A histidine, the only one in the chain, sat in a loop just ahead of a helix at one edge of the binding site. The target was a glutaredoxin domain-containing protein from Oribacterium sp. oral taxon 078, or possibly one domain of it, and the design was a 71-residue minibinder. No experiment stood behind the structures or binding outcomes below; all were predictions.

Target sequence: MITVYGMPSCPDCETVEKEIRGNENFRFVDIGSHVGKMKEFLRLRDKNPAFDEAKKNGYIGIPCFLREDGSVTLSAEDVGL

Starting binder sequence: SFSPEERRIIREFREFLERNKDKSLSDLLELVMFFVDENEADNRLWRRLMRIFFRRQQGDGGEFADEDDLQ

Structure prediction before any mutation:
């Protein structure tokens, strides 16, 4: 199970959400829908070096992809999308 | 619809974002989470605040008024 953090209003997140629809290997987490989900995302963002470039360039860092082993990538290609 | 208290919090949030517009995005996100915690926003208020925040980050430039619920 790969967890995707994002928001529907983000075009890249919308594209990913459509691509994973009906795929049980993925789940989508809307960080704008509940404060707890945003806190989950920010804990990843605050500690994971995968966000270093996004932080440097002033981006939120969504969509991002959390694998079951705890690794994070911001590349949809890295998770087969 | 939002209560008078909630409408006051929404107005204060817009002013808060304006006061902090020169902060880095990472610093602003931290400040936003403090604002939300201080006002004990429930999910309905949270969703409204996030809509306001992300529209501003996408360059909507304050184009929407407090009546954007009228959409």
């Amino acid at each position: 199970m790969i967890t995707v953090y994002g928001m529907p209003s983000c075009p890249d997140c919308e594209t990913v959400e459509k691509e994973i629809r009906g795929n049980e290997n993925f789940r989508f987490v809307d960080i704008g829908s509940h404060v707890g989900k945003m806190k989950e995302f920010l804990r990843l963002r605050d500690k994971n070096p995968a966000f270093d470039e996004a932080k440097k360039n002033g981006y939120i860092g969504i969509p991002c992809f959390l694998r079951e082993d705890g690794s994070v990538t911001l590349s949809a290609e890295d998770v087969g999308l | 619809s939002f209560s008078p208290e909630e409408r006051r919090i929404i107005r204060e949030f817009r002013e808060f974002l304006e006061r902090n517009k020169d902060k880095s995005l990472s610093d602003l996100l931290e400040l936003v989470m403090f604002f939300v915690d201080e006002n004990e926003a429930d999910n309905r208020l949270w969703r409204r605040l996030m809509r306001i925040f992300f529209r501003r980050q996408q360059g909507d430039g304050g184009e929407f008024a407090d009546e954007d619920d009228l959409q």

The binder approached with its second and third helices. Helix 2 lay against the target's Met38, Lys39, Leu42 and Arg45 and reached the loop holding Tyr59 and Ile60. Helix 3 covered the target's stretch from Gly32 to Val35 and extended to Met7 and Ser9. Every mutation was made in the binder, and each variant was compared with the baseline, the best design up to that point.

## Variant 1: Leu25Phe

Predicted binding to the target after Leu25Phe was greatly reduced. Leucine, near the start of helix 2, had packed against the target's Tyr59 and Ile60, whereas phenylalanine reached only Ile60. The binder's Leu29 gained the target's Met38, but its Trp46 lost the target's Ser33. The bulky ring may have shifted how the binder sat.

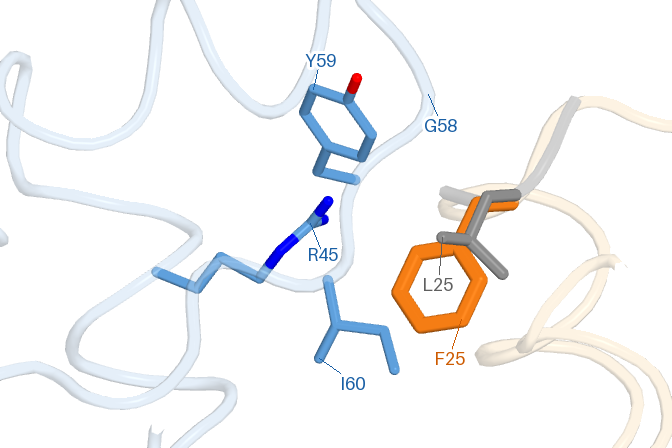
Leu25Phe beside the target's Tyr59 and Ile60, with the old side chain gray, the new one orange and target residues blue, as in all the close-ups. Throughout, dashed lines are the polar contacts of just the one model drawn; only those that persist from model to model count as bonds in the text.

## Variant 2: Val36Pro/Gln58Arg

Incorporating Val36Pro/Gln58Arg was predicted to reduce affinity sharply. Val36 had grazed the target's Val35, and Gln58 had hydrogen-bonded to the backbone of the target's Ser9. The variant could not be placed reliably on the target. Proline inside helix 2 may have broken its backbone hydrogen bonding, though the arginine could also have contributed.

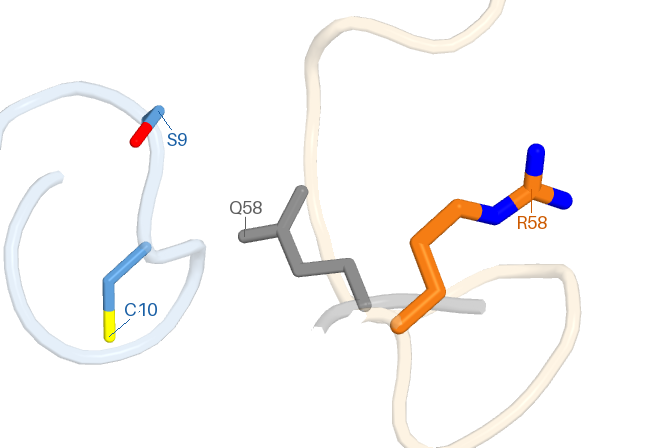
Gln58Arg near the target's Ser9 and Cys10, with the variant laid onto the earlier design's pose.

## Variant 3: Trp46Val/Gln58Leu

The computed consequence of Trp46Val/Gln58Leu was much weaker binding. Trp46, in helix 3, had covered the target's Gly32 through Val35 and Met38, and hydrogen-bonded to the Gly32 backbone. No dependable pose emerged for the variant. Valine was probably too small for that surface, and leucine could not replace glutamine's bond to the target's Ser9.

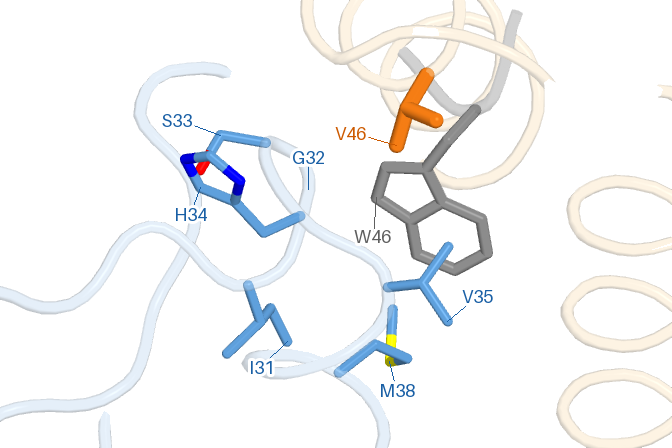
Trp46Val against the target's Ile31 through Val35 and Met38.

## Variant 4: Asn43Glu

Binding after Asn43Glu was modelled as far weaker. Asparagine, early in helix 3, had rested on the target's His34. Glutamate kept that packing and added a hydrogen bond to the histidine, while the binder's Leu25 gained the target's Gly58. These apparent gains did not explain the result.

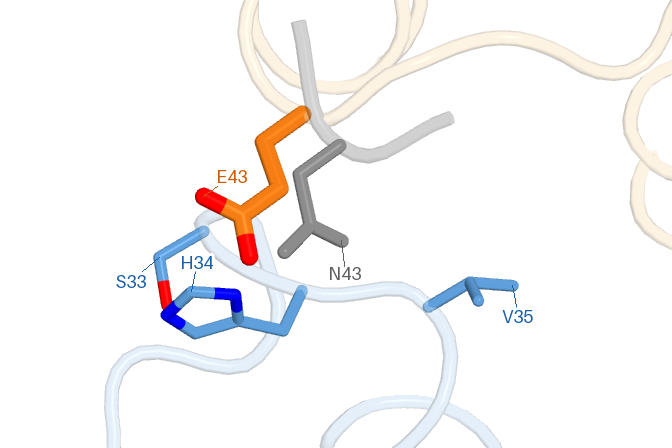
Asn43Glu beside the target's Ser33, His34 and Val35.

## Variant 5: Trp46Tyr/Arg47Leu

Incorporating Trp46Tyr/Arg47Leu was expected to cut affinity substantially. Tyrosine still covered the target's Gly32 through Val35, but lost Met38 and bonded to the backbone of Ile31 instead of Gly32. Leucine gave up arginine's hydrogen bond to the target's Ser33 backbone and hardly reached that loop. The binder's Met33 also lost the target's Leu42. Either mutation could have been responsible.

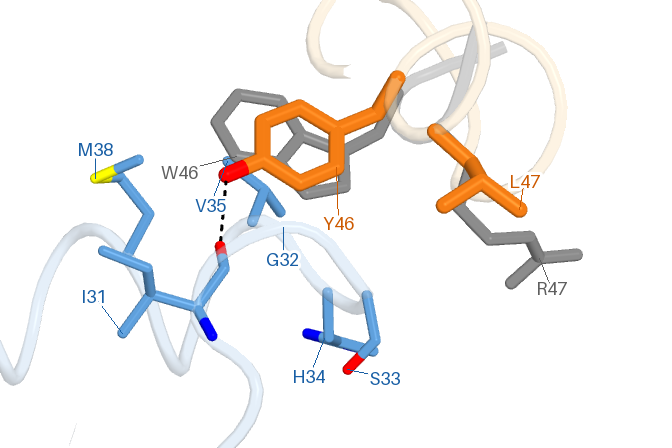
Trp46Tyr/Arg47Leu along the target's Ile31 through Val35 and Met38.

## Variant 6: Ser26Ala

The predicted consequence of Ser26Ala was severely weakened binding. Ser26, in helix 2, had hydrogen-bonded to the target's Arg45. Alanine, lacking the hydroxyl, made a backbone-to-backbone bond with the target's Gly58 instead. The target's Met38 gained the binder's Leu29 but lost its Phe54. The hydroxyl's bond was plausibly worth more than its replacement.

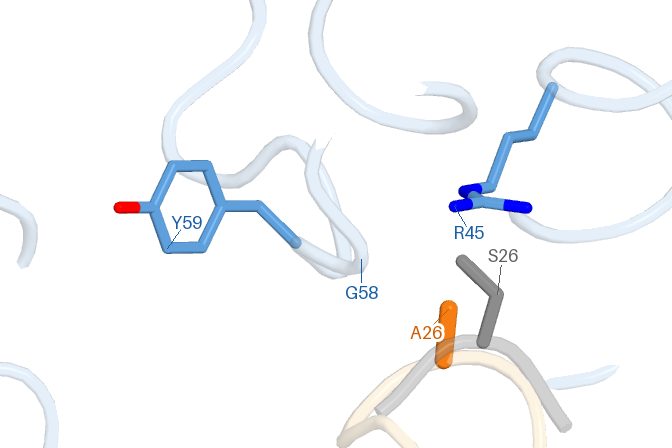
Ser26Ala near the target's Arg45, Gly58 and Tyr59, with the old binder laid onto the new pose.

## Variant 7: Leu25Pro/Gly61Asp

Predicted binding after Leu25Pro/Gly61Asp was improved, and this variant became the baseline. Proline kept the target's Ile60 and let go of Tyr59. The binder's Ser24 and Ser26 now packed on the target's Gly58, with Ser26 also bonding to it backbone to backbone. Proline is well tolerated at a helix start, and its compact ring may have let this end settle closer. Position 61, in a loop, made no steady contact before or after, but its contribution could not be separated.

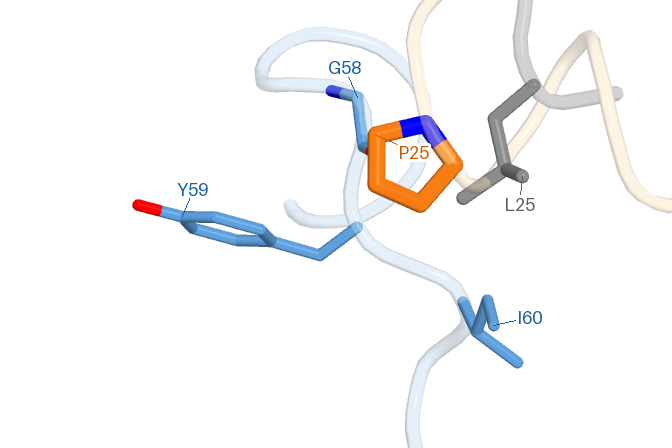
Leu25Pro against the target's Gly58, Tyr59 and Ile60.

## Variant 8: Glu30Met/Arg47Phe

Incorporating Glu30Met/Arg47Phe was predicted to lower affinity greatly. Glu30, in helix 2, had made no lasting contact, while Arg47 had packed on the target's Ser33. The variant's placement was too uncertain to read contacts from. Both mutations traded charge for a hydrophobic group, and phenylalanine may have been a poor match for that polar loop.

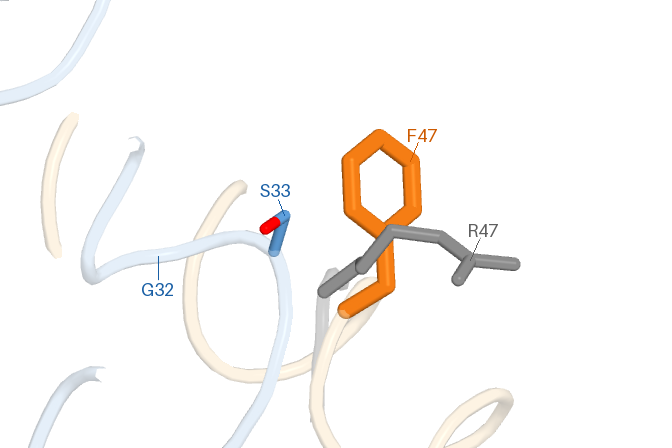
Arg47Phe beside the target's Gly32 and Ser33.

## Variant 9: Asp37Asn/Phe54Leu

The modelled consequence of Asp37Asn/Phe54Leu was a large loss of binding. Asp37, in helix 2, had formed a salt bridge with the target's Lys39, which neutral asparagine only brushed. Phe54, in helix 3, had packed on the target's Met7, Met38, Ile60 and Ile62, while leucine kept only Met7. The binder's Met50 picked up the target's Met38, apparently too little to offset losing both a charge pair and hydrophobic coverage.

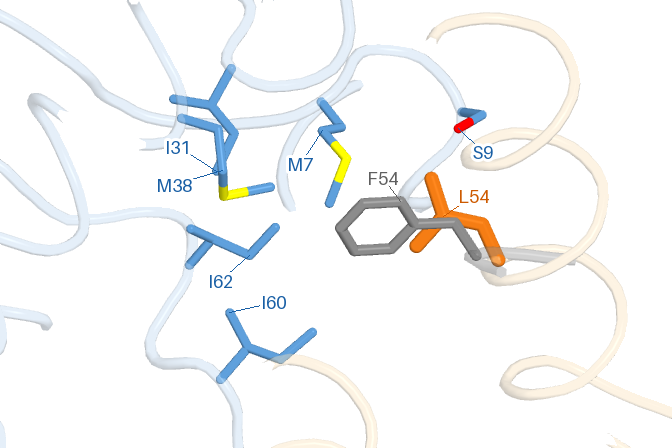
Phe54Leu among target residues including Met7, Met38, Ile60 and Ile62.

## Variant 10: Asn43Asp

Binding to the target after Asn43Asp was predicted to improve, and the mutation joined the baseline. Aspartate stayed on the target's His34 but exchanged asparagine's hydrogen bond to the Ser33 backbone for one to the Val35 backbone. Val35 lay at the start of a target helix, where free backbone NH groups often welcome a short carboxylate. The binder's Trp46 and Arg47 gained bonds to the backbone of the target's Ile31 and Ser33, respectively, though its Leu29 lost the target's Leu42.

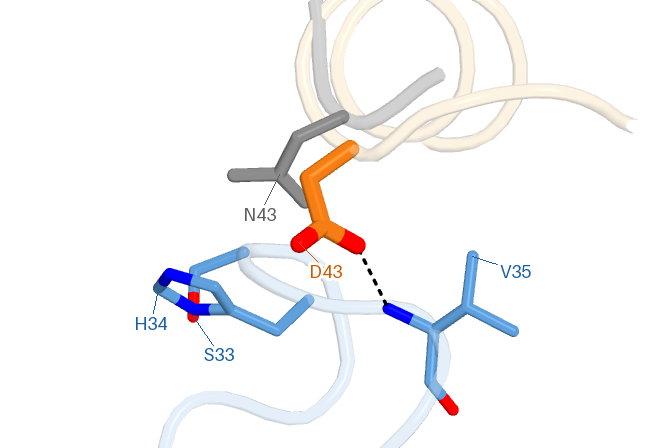
Asn43Asp next to the target's Ser33, His34 and Val35.

## Variant 11: Asp43Pro/Phe53Met

Incorporating Asp43Pro/Phe53Met was expected to reduce affinity steeply. Proline still touched the target's His34 but had no side-chain acceptor for the Val35 backbone. Phe53, in helix 3, had packed on the target's Ile60, whereas the more flexible methionine found no steady partner. Either loss might have mattered.

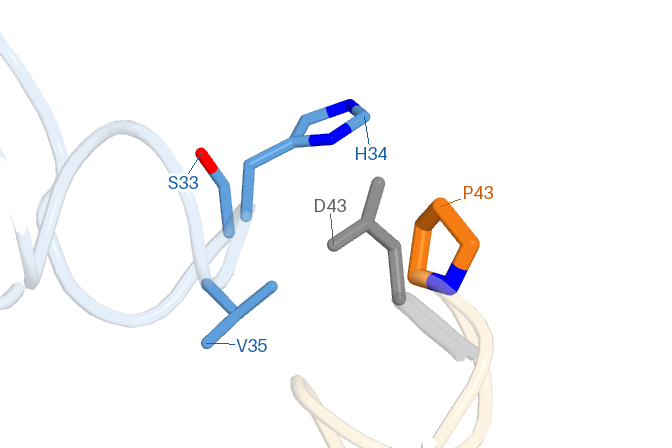
Asp43Pro by the target's Ser33, His34 and Val35.

## Variant 12: Ala41Lys/Met50Arg

The computed consequence of Ala41Lys/Met50Arg was greatly weakened binding. Ala41, in the loop before helix 3, had skimmed the target's Val35, and Met50 had packed on the target's Met7 and Gly32. No trustworthy pose was found. Arginine may have forced a charge into a largely nonpolar spot, although the lysine was not tested separately.

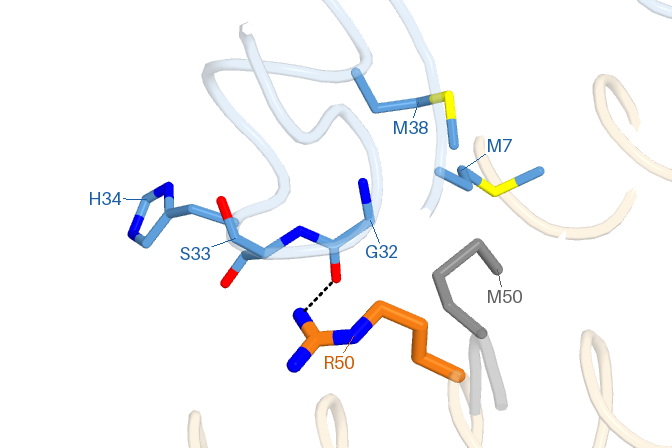
Met50Arg near target residues including Met7, Gly32 and Met38.

## Variant 13: Ser24Lys/Ala41Asn

Modelled binding after Ser24Lys/Ala41Asn was much reduced. Lysine, just before helix 2, packed on the target's Gly58 as serine had, while asparagine lost alanine's faint touch on the target's Val35. The binder's Asp43 and Trp46 lost their bonds to the backbone of the target's Val35 and Ile31. Since the mutated residues' own contacts changed little, the cost may have been indirect.

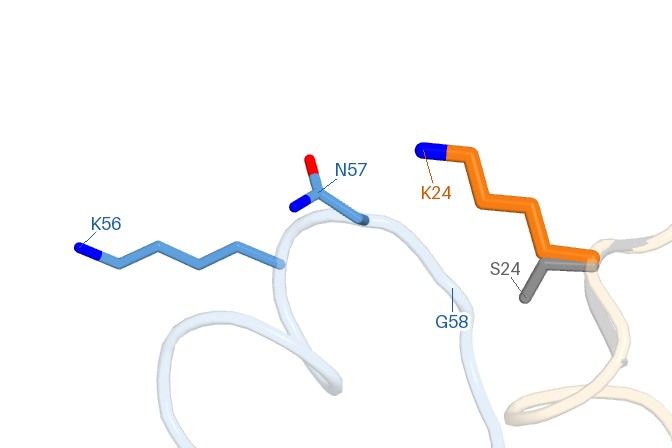
Ser24Lys beside the target's Lys56, Asn57 and Gly58.

## Variant 14: Arg47Lys

Incorporating Arg47Lys was predicted to reduce affinity, though less drastically. Lysine preserved the positive charge and the packing on the target's Ser33, but not the hydrogen bond to its backbone. Arginine's longer reach and multiple donors seemed to offer something that charge alone did not.

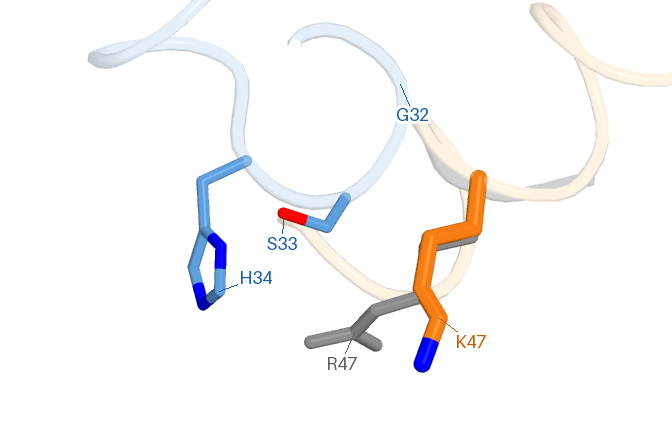
Arg47Lys along the target's Gly32, Ser33 and His34.

## Variant 15: Asp43Glu

The predicted consequence of Asp43Glu was far weaker binding. As in variant 4, glutamate packed on and hydrogen-bonded to the target's His34. The bond to the target's Val35 backbone disappeared, as did that from the binder's Trp46 to the target's Ile31, although the binder's Phe54 gained the target's Met38. With charge unchanged, the extra methylene probably carried the carboxylate past its best position.

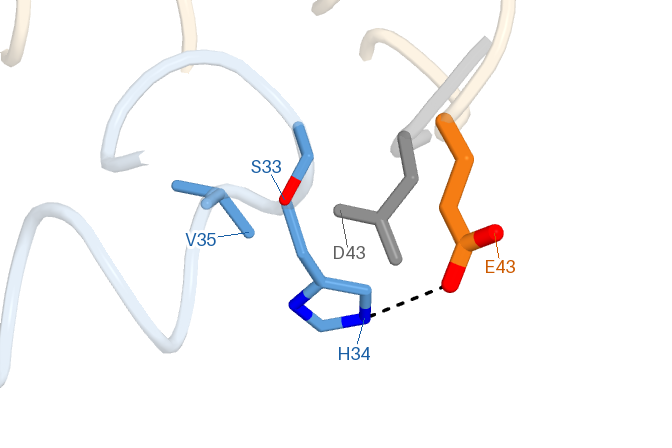
Asp43Glu beside the target's Ser33, His34 and Val35.

## Variant 16: Pro25Val/Ser26Gly

Computed binding after Pro25Val/Ser26Gly fell sharply. Valine kept the target's Ile60 and added Tyr59 and a backbone bond to Gly58. Glycine, however, lost serine's bonds to the target's Arg45 and Gly58. The binder's Phe53 and Phe54 came off the target's Ile60 and Ile62, respectively, and its Glu30 neared the target's like-charged Asp46. The binder's Asp43 gained a bond to the target's His34. Losing the hydroxyl, as in variant 6, and loosening the helix start were both possible causes.

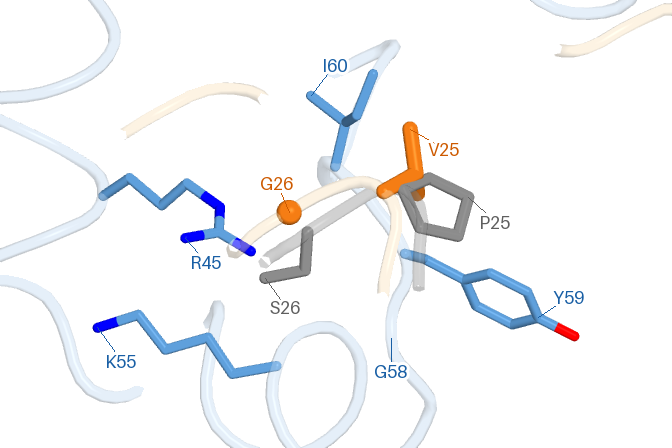
Pro25Val/Ser26Gly near target residues including Arg45, Gly58, Tyr59 and Ile60.

## Variant 17: Ser26Thr/Ala41Arg

Incorporating Ser26Thr/Ala41Arg was expected to lower affinity markedly. Threonine retained the bonds to the target's Arg45 and Gly58 and traded packing on Tyr59 for Lys55. Arginine made no steady contact. The binder's Phe54 gained the target's Met38, but the bonds to the target's Val35 and Ile31 backbone vanished, as in variant 13. Both variants enlarged Ala41, which cast suspicion on that position without isolating it.

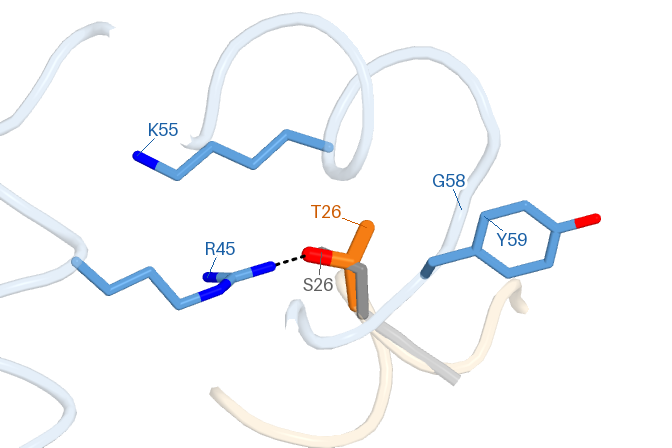
Ser26Thr among the target's Arg45, Lys55, Gly58 and Tyr59.

## Variant 18: Asp37Glu

The modelled consequence of Asp37Glu was weakened binding. The salt bridge with the target's Lys39 survived, and the binder's Gln58 gained the target's Pro11. Yet the binder's Asp43 and Trp46 again lost their bonds to the target's Val35 and Ile31 backbone. Accommodating the longer acid may have nudged helix 3 out of position.

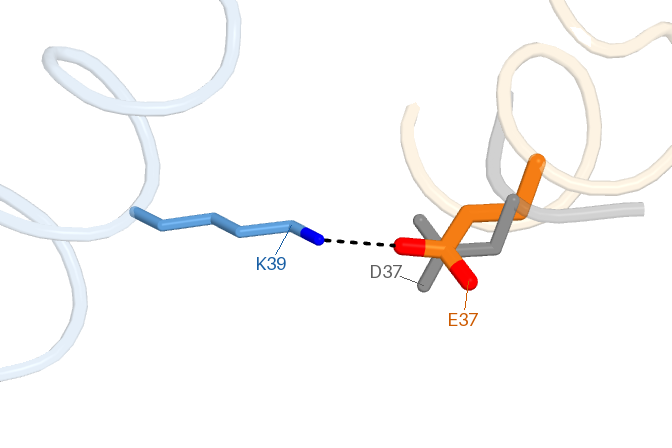
Asp37Glu with the target's Lys39.

## Variant 19: Trp46Phe/Glu63Asn

Predicted binding after Trp46Phe/Glu63Asn was improved, making this variant the baseline. Phenylalanine gave up tryptophan's bonds to the target's Ile31 and Gly32 backbone but kept its packing on Gly32 through Val35 and Met38, suggesting that aromatic coverage mattered more. The binder's Glu30 gained a salt bridge with the target's Arg45, while also nearing the target's negative Asp46. Position 63, in a loop, had no steady contact in either form, and neither mutation could be credited alone.

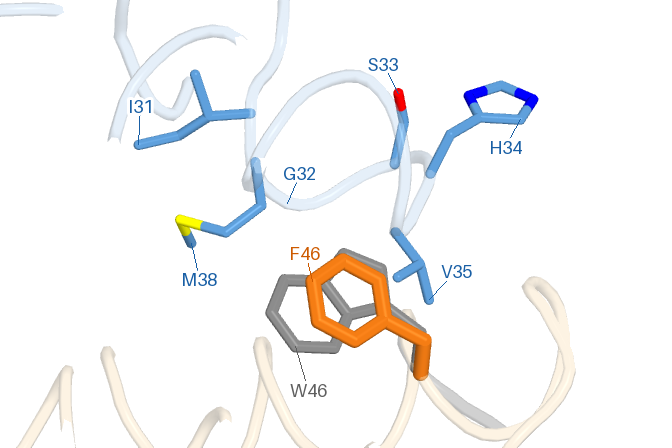
Trp46Phe against the target's Ile31 through Val35 and Met38.

## The resulting design

Variant 19 was the best overall, carrying Leu25Pro/Asn43Asp/Trp46Phe/Gly61Asp/Glu63Asn. It was predicted to bind far better than the starting design, with a confidently modelled interface.

Final binder sequence: SFSPEERRIIREFREFLERNKDKSPSDLLELVMFFVDENEADDRLFRRLMRIFFRRQQGDDGNFADEDDLQ

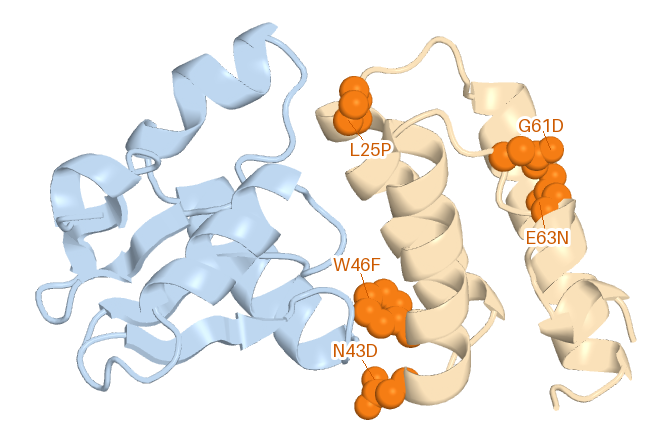
The whole final complex, with the target pale blue, the binder pale orange and side chains that differ from the start as orange spheres.

## What the target wanted

The predictions favored a hydrophobic center. An aromatic ring at binder position 46 covered the target's Gly32 through Val35 and Met38. The binder's Leu29, Met33, Met50, Phe53 and Phe54 extended that packing across the target's Met7, Met38, Leu42 and Ile60. Smaller residues at binder positions 46 and 54, or a charge at 50, fared badly, though always alongside a second mutation.

Around that center, the predictions favored precisely sized polar groups on the binder: aspartate at 43 for the target's Val35 backbone, arginine at 47 for its Ser33 backbone, serine at 26 for its Arg45, and aspartate at 37 for its Lys39. Compact proline at binder position 25 accompanied a closer fit to the target's Gly58 loop.

The clearest changes to avoid in the binder were glutamate at 43 or 37, lysine at 47, alanine at 26 and phenylalanine at 25, each of which lowered predicted binding on its own. Enlarging Ala41 and placing proline within helix 2 at 36 were also suspect. Keeping the right charge was not enough when a side chain's length or shape changed.